Q: The target is the archaeal DNA/RNA-binding protein Alba: MTDTPIRNQQHNEKFKSETNEIFIGNKPFMKYVVASLMQLQKQENKEAVIKARGKFISRAVDIAEVTKKKLKETDNLELKEEIKIGTDSFKNTEGKDINVSTIDILLRKQ

The starting minibinder is: GLEKYLSREQSQNLFAQFLQQYLNNDDDEPFNIEFDDAFLDKLDPGVARLIRKLGSYFYDKYKDVDYSDPEDAYRAFLRFLEDYLDEYFQ

Modelled complex:
């Protein structure tokens, strides 16, 4: 039964992320790469964070690797990489536990 | 050109903010950009007010831009921003 707003409720609040975080989804691959590069080009940023859940994790790895390669080629900048994996857990409206794998890929300027 | 309103660094920062928020937006939700207040506070007040209104208008113009080259996407952003500010800053 129900349909609930729980799975969909946090849209506006959920995307008030830190300004250097990029959440990987279905949009065109190169837009994510450009966004990552632009965040790393801001002087006040020491890092950009590429974040993904579930099926998008492999895409996030690909985006991070392309971003590193392009920054090395264009700006001769080496990035340090830190990877954090985890699980987001919540209950749906039927009380069932929902678990999804997560990745945070931190690309840091030295 | 755009340099009468924004430095090159400021324009790059603005694009970075826009693109990050555009990409983080769920496809099912209306898009609305909230630019960083600390960044906007450093701009000319008239320019800042116009940039705060930019959100959905810029999304409508940018969402259909075909780019396979990141530099072309950035140039399209700059052109749109310049046209917008020229139209409304007067």
């Amino acid at each position: 039964m129900t349909d609930t707003p729980i799975r969909n409720q946090q849209h506006n609040e959920k995307f008030k992320s830190e300004t250097n975080e990029i959440f990987i989804g279905n949009k065109p691959f190169m837009k994510y790469v450009v966004a990552s590069l632009m965040q790393l080009q801001k002087q006040e940023n020491k890092e950009a964070v590429i974040k993904a859940r579930g099926k998008f994790i492999s895409r996030a790895v690909d985006i991070a690797e392309v971003t590193k390669k392009k920054l090395k080629e264009t700006d001769n900048l080496e990035l340090k990489e830190e990877i954090k994996i985890g699980t987001d857990s919540f209950k749906n409206t039927e009380g069932k536990d929902i678990n999804v794998s997560t990745i945070d890929i931190l690309l840091r300027k030295q | 050109g755009l340099e009468k309103y924004l430095s090159r660094e400021q324009s790059q920062n603005l694009f970075a903010q826009f693109l990050q928020q555009y990409l983080n937006n769920d496809d099912d939700e209306p898009f609305n950009i909230e630019f960083d207040d600390a960044f906007l506070d450093k701009l000319d007040p008239g320019v800042a007010r116009l940039i705060r209104k930019l959100g959905s208008y810029f999304y409508d113009k940018y969402k259909d831009v075909d780019y396979s080259d990141p530099e072309d996407a950035y140039r399209a952003f700059l052109r749109f921003l310049e046209d917008y500010l020229d139209e409304y800053f007067q």

A: Every structure and outcome here is a prediction, with no binding measurement behind it.

Q: Binder Gln20 hydrogen-bonds to target Ser17 and the backbones of Glu18 and Glu21, and rests against Thr19. Binder Asp86 has no lasting contact. Does binding survive Q20N+D86G intact?

A: No, it is predicted to weaken, and no reliable bound arrangement emerges. The shorter asparagine may fall short of those partners, though glycine could also loosen the binder's fourth helix.

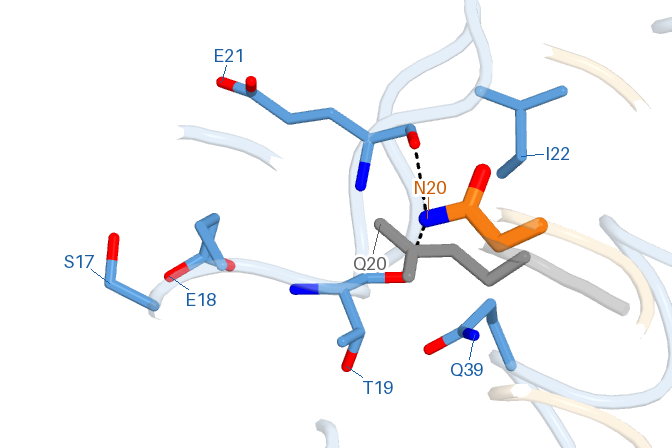
Q20N near target Ser17, Glu18, Thr19 and Glu21, with the old side chain gray, the new one orange and target residues blue. Each close-up shows one of several predicted models, with close polar atoms joined by dashes; only those that persist from model to model count as bonds in the text.

Q: Leu23, in the binder's first helix, lies against target Lys27, Lys31 and Tyr32, while binder Lys63 grazes Lys31. Does L23A+K63R weaken binding?

A: No, predicted binding looks unaffected, and the starting design remains the incumbent. Ala23 retains only Tyr32, and Arg63 makes a backbone hydrogen bond with Lys31. Losses and gains may cancel.

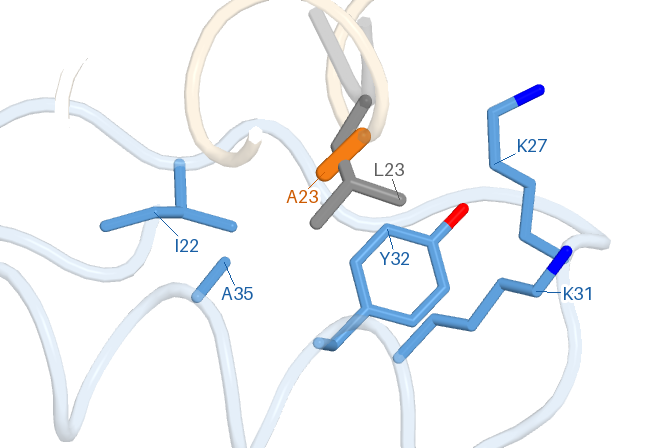
L23A near target Lys27, Lys31 and Tyr32.

Q: Binder Ala16 nestles against target Met38 and Lys42, with a backbone hydrogen bond to Gln39. Binder Glu29 has no stable partner. True or false: A16N+E29L makes a weaker binder.

A: True, it is predicted to be far weaker, with no dependable placement on Alba. Asparagine may crowd a spot suited to alanine, though the two edits aren't separated.

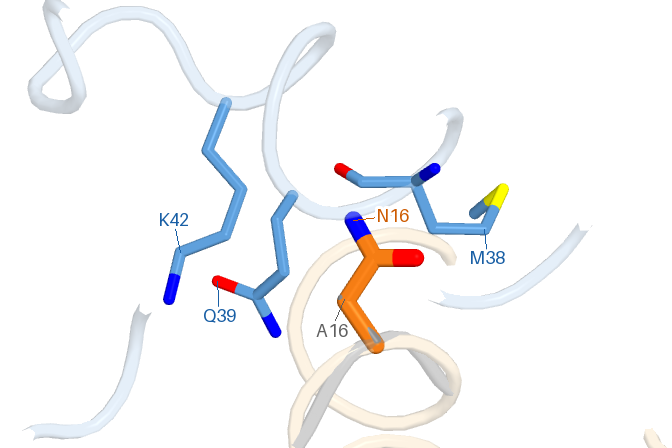
A16N laid onto the earlier design's pose, near target Met38, Gln39 and Lys42.

Q: If we introduce only E29D at that unengaged loop position, should we expect improvement?

A: No, expect no meaningful change. Asp29 keeps the charge and likewise finds no lasting partner, which probably explains the indifference.

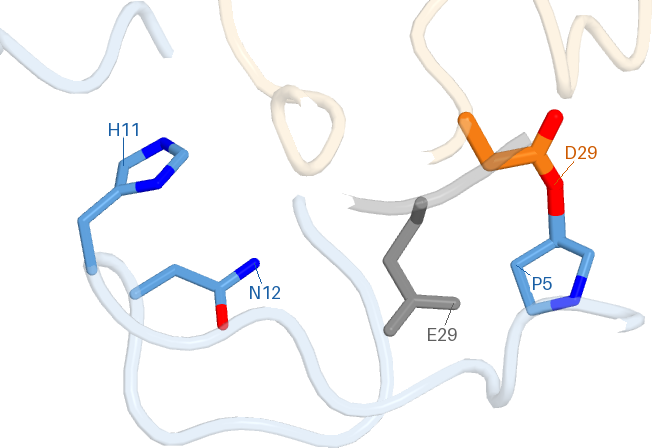
E29D with target Pro5, His11 and Asn12.

Q: Would Q20Y, replacing the glutamine that bonds to Alba's Ser17 and nearby backbone, hurt the binder's grip?

A: Yes, modelled binding weakens, and the complex becomes uncertain. Both a shorter amide and a bulky ring have now fared worse, suggesting that glutamine's reach and bonding pattern matter.

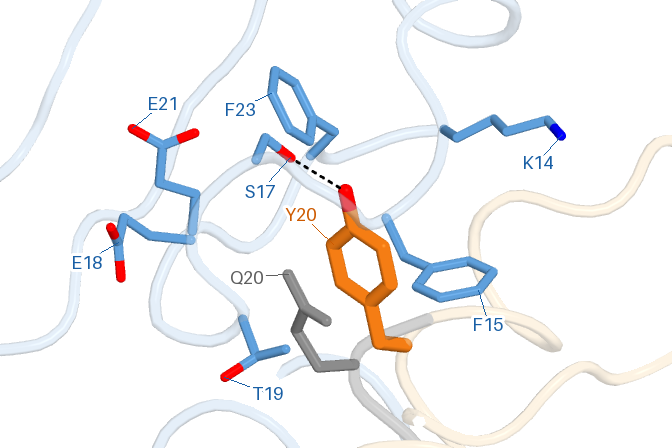
Q20Y near target Ser17, Glu18, Thr19 and Glu21.

Q: Binder Leu23 meets target Lys27, Lys31 and Tyr32, while binder Ser68 sits in a loop without steady contact. Does binding survive L23V+S68D intact?

A: Yes, and the prediction improves greatly, making this the incumbent. Val23 keeps those partners and adds target Ala35, while Asp68 only brushes target Met30. Binder Gln20 gains packing against target Ile22 and Gln39. Compact valine may seat the helix better, but the credit belongs to the pair.

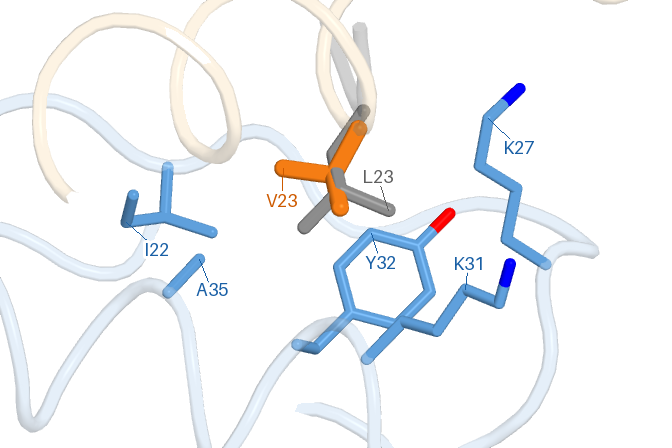
L23V near target Lys27, Lys31, Tyr32 and Ala35.

Q: Binder Gln21 has no regular contact, and Ala73, in the fourth helix, touches target Val34. Does Q21N+A73S weaken binding?

A: Yes, in the prediction it does. Ser73 only skims Val34, Asn21 remains unengaged, and binder Asn13 loses its hydrogen bond to target Glu44. A hydroxyl may suit the greasy valine poorly, though either edit could be responsible.

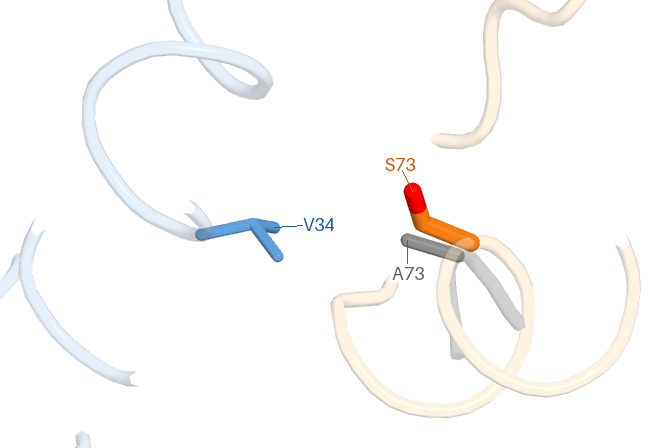
A73S beside target Val34.

Q: Binder Val23 contacts target Lys27, Lys31, Tyr32 and Ala35, and binder Tyr67 covers target Met30, Lys31 and Val34. True or false: V23L+Y67D makes a weaker binder.

A: True, computed binding falls sharply. Leu23 misses Ala35, and Asp67 forms a salt bridge with Lys31 but gives up Met30 and Val34. The new charge pair apparently cannot repay the lost nonpolar packing.

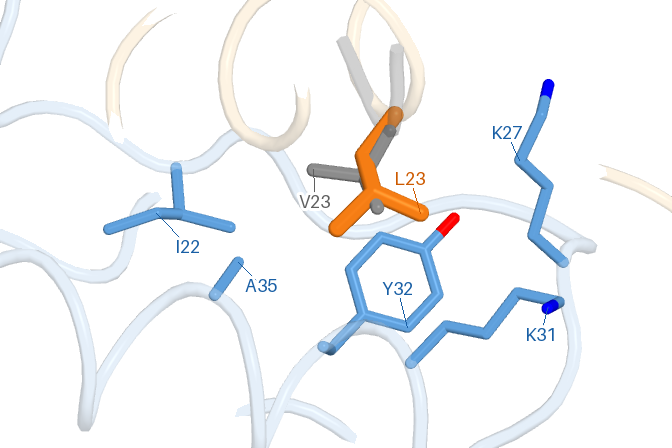
V23L near target Lys27, Lys31, Tyr32 and Ala35.

Q: Asn13, on the binder's first helix, hydrogen-bonds to target Glu44. Should we expect N13D to improve things?

A: No, expect much the same binding. Asp13 gains a salt bridge with target Lys42 but sits near the negative Glu44, so attraction and repulsion plausibly offset each other. The edit isn't kept.

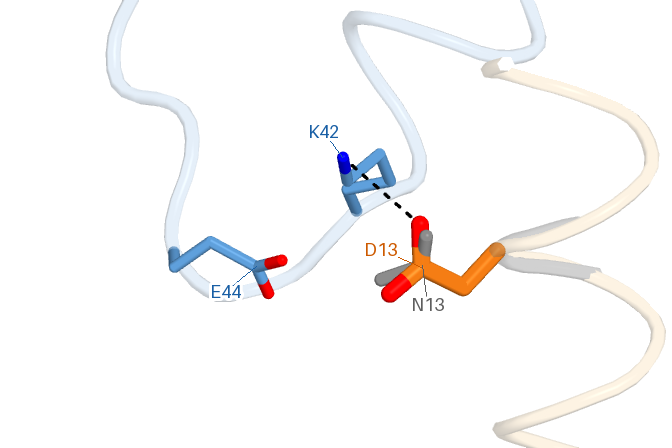
N13D near target Lys42 and Glu44.

Q: In the binder's loop, Asn25 makes a backbone hydrogen bond with target Lys27, which Asp26 just grazes. Would N25Q+D26Y hurt the grip?

A: Yes, predicted binding weakens greatly. Gln25 keeps the bond and Tyr26 leans on target Arg7, but binder Gln20 and Asn24 both lose hydrogen bonds to target Ser17. The altered loop may disturb the neighboring helix end.

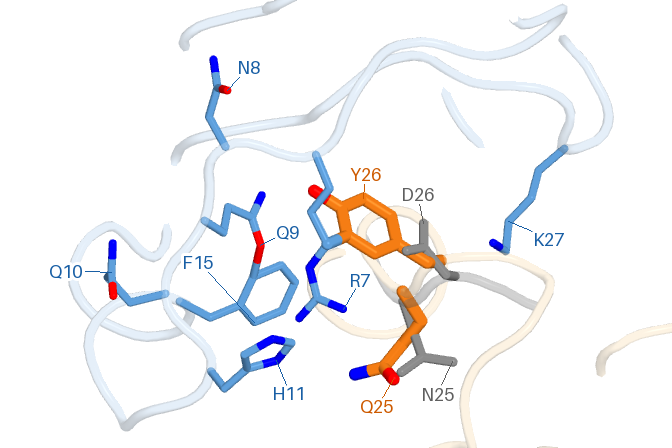
N25Q+D26Y near target Arg7, His11 and Lys27.

Q: Binder Gln21 has no stable partner on Alba. Does binding survive Q21N alone?

A: No, it drops steeply in the model. Asn21 has no partner either, though binder Asn24 loses its bond to target Ser17. Asparagine's poorer fit in helices may contribute. The contacts don't explain why the decline is milder alongside A73S.

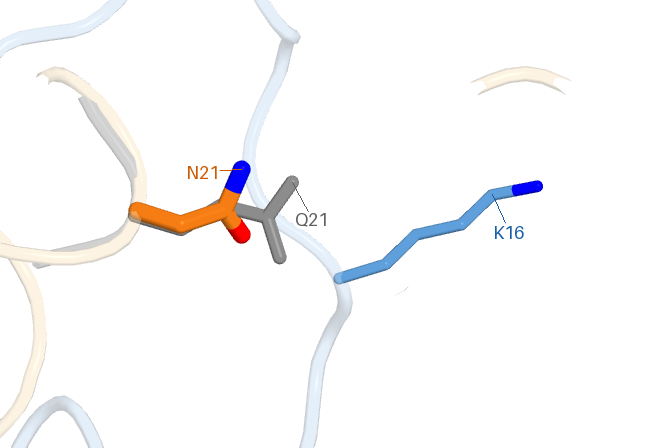
Q21N with target Lys16.

Q: Binder Leu19, in the first helix, presses against Val34 and Ala35 on a target helix. Does L19A weaken binding?

A: No, it greatly strengthens predicted binding, and this variant becomes the incumbent. Ala19 touches only Ala35, but binder Tyr62, Asp66 and Tyr74 gain packing against target Lys31, Pro28 and Met38, respectively. Less bulk may let the rest of the binder settle onto Alba, outweighing losses such as Gln20's bond to target Ser17.

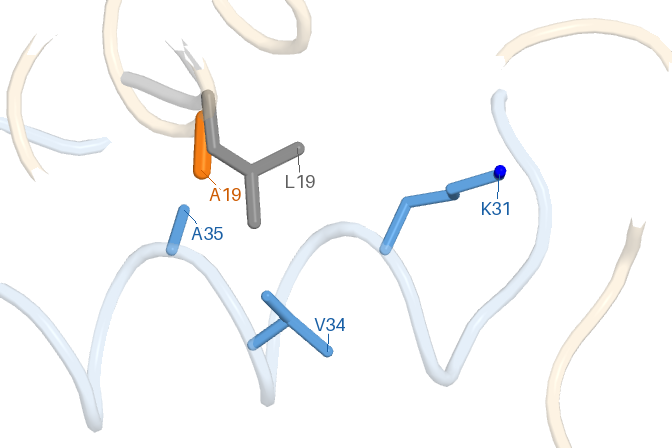
L19A near target Lys31, Val34 and Ala35.

Q: Binder Asp26 now has a salt bridge with target Arg7 and a hydrogen bond to His11. True or false: D26L makes a weaker binder.

A: False; its computed binding barely shifts, and the incumbent stays. Leu26 loses both interactions, so they seem to add little, perhaps because water competes for them.

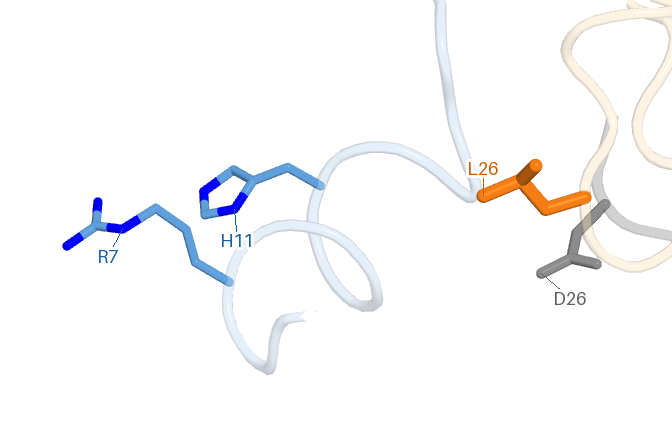
D26L with target Arg7 and His11.

Q: Binder Phe15 lies on target Val34 and Met38, while binder Tyr67 now only brushes target Met30 and Lys31. If we introduce F15V+Y67F, should the binder improve?

A: No, expect a decline. Phe67 settles against Met30, Lys31 and Val34, but Val15 reaches only Met38, and binder Asp66 leaves target Pro28. Losing the large ring at 15 may cost more than the loop gains.

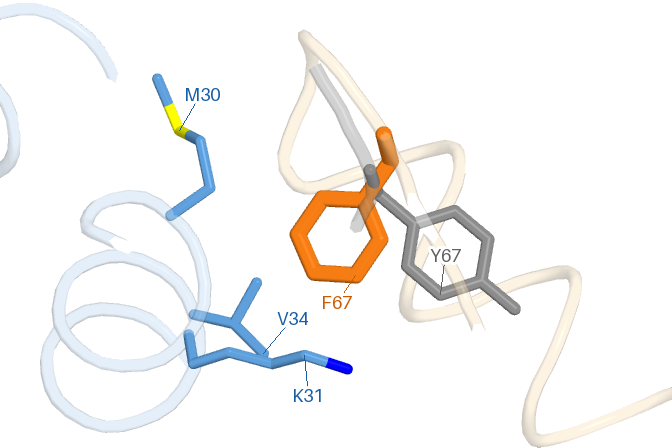
Y67F near target Met30, Lys31 and Val34.

Q: Would D26Y, replacing the aspartate paired with target Arg7 and His11, hurt the grip?

A: No, binding is expected to hold steady, leaving the incumbent in place. Tyr26 merely skims target Phe23, and the salt bridge to target Lys27 passes from binder Asp27 to Asp28. This tolerance casts suspicion on N25Q in the earlier pair, although the background differs.

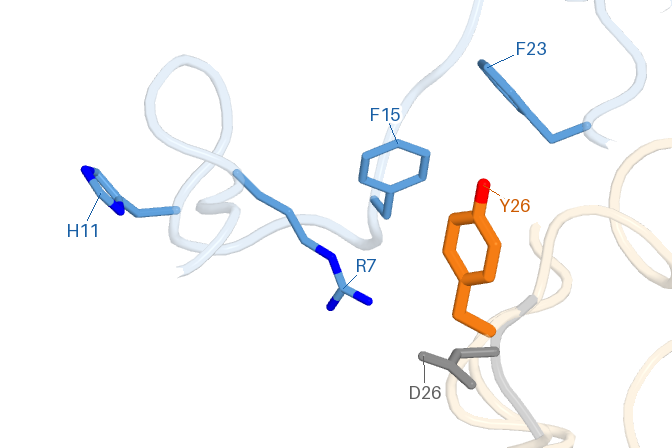
D26Y near target Arg7, His11 and Phe23.

Q: Binder Asn13 still hydrogen-bonds to target Glu44. Does binding survive N13V intact?

A: No, it is predicted to weaken severely, leaving no trustworthy bound structure. Since aspartate is tolerated, this position probably needs a polar group beside Alba's charged Lys42 and Glu44.

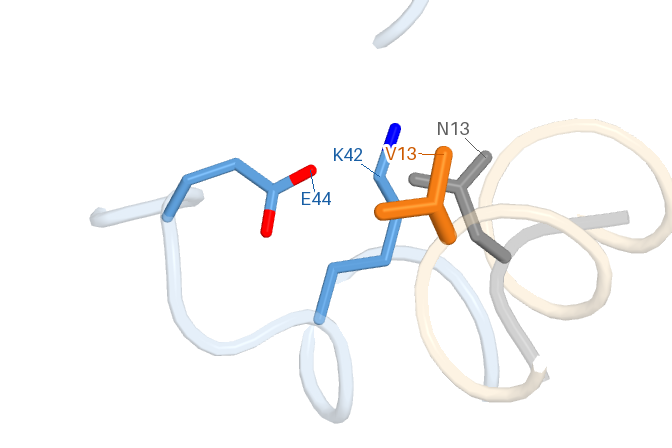
N13V laid onto the earlier design's pose, near target Lys42 and Glu44.

Q: Binder Pro70, in the fourth helix, fits against target Met30, Val34, Leu37 and Lys70, and binder Asp26 engages target Arg7 and His11. Does D26Q+P70M weaken binding?

A: Yes, by a wide margin in the prediction. Met70 trades Met30 and Lys70 for target Met38 and Gln41, while binder Tyr74 loses Met38. Gln26 makes only glancing contacts. Because position 26 tolerates other edits, the long methionine is the likelier cause.

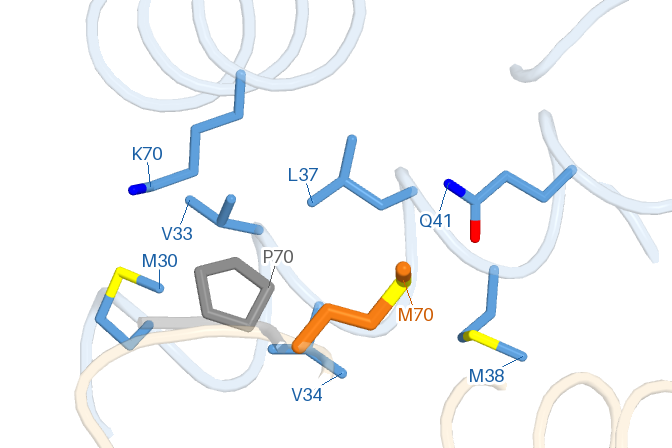
P70M near target Met30, Val34, Leu37, Met38, Gln41 and Lys70.

Q: Binder Val23 sits among target Lys27, Lys31, Tyr32 and Ala35. Binder Asn24 hydrogen-bonds to the backbone of target Glu21 and Phe23, and rests against the latter. True or false: V23F+N24F makes a weaker binder.

A: True, modelled binding is much weaker, with no convincing docked arrangement. A ring probably overfills the space at 23, and phenylalanine's side chain at 24 cannot hydrogen-bond to Alba's strand.

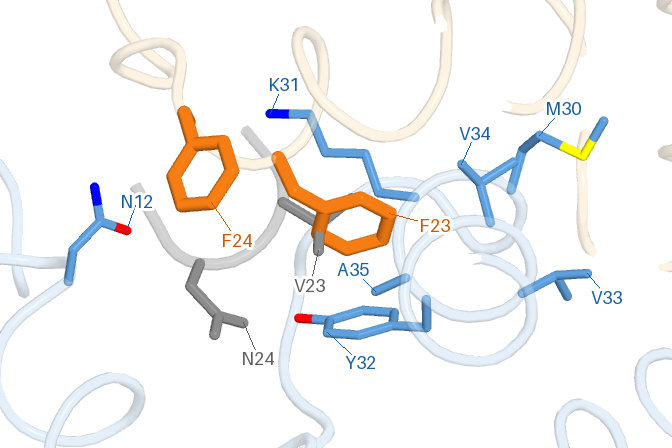
V23F+N24F near target Lys31, Tyr32 and Ala35.

Q: Binder Gln21 still lacks a steady contact. Should we expect improvement from Q21M?

A: No, expect weaker binding. Met21 also finds no partner, so the contacts offer no explanation. Methionine suits helices, so helix preference alone cannot account for both replacements here.

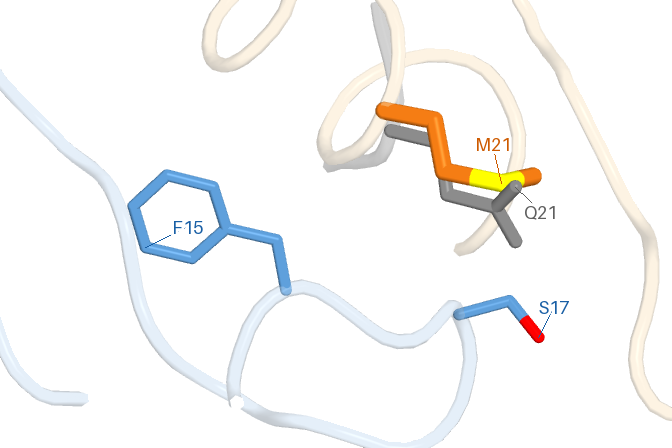
Q21M with target Phe15 and Ser17.

Q: Which design comes out best overall?

A: The one carrying L19A+L23V+S68D, predicted to bind far better than the start, with a confidently modelled interface: GLEKYLSREQSQNLFAQFAQQYVNNDDDEPFNIEFDDAFLDKLDPGVARLIRKLGSYFYDKYKDVDYDDPEDAYRAFLRFLEDYLDEYFQ

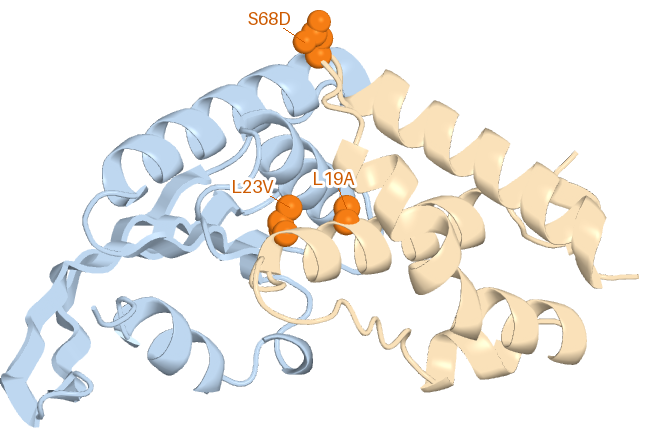
The whole final complex, with Alba pale blue, the binder pale orange and the side chains changed by L19A+L23V+S68D as orange spheres.

Q: What does this target want from a binder?

A: The predictions favor closely fitted nonpolar side chains against Alba's helix from Met30 to Met38. On the binder's first helix, that means small Ala16 and Ala19, compact Val23 and the larger Phe15, supported by Pro70, Ala73 and Tyr74 on the fourth helix. Among these, only alanine at 19 is backed by an isolated edit.

They also favor polar side chains around that patch: binder Gln20 and Asn24 bonding to the backbone in and beside Alba's strand, and asparagine or aspartate at binder position 13. Binder Gln21 and probably Asn25 are worth keeping, while position 26 is permissive despite its salt bridge. The predictions argue against extra bulk at binder positions 16, 19, 23 and 70, against swapping the hydrogen-bonding amides for greasy groups, and against giving up nonpolar packing for a charge pair.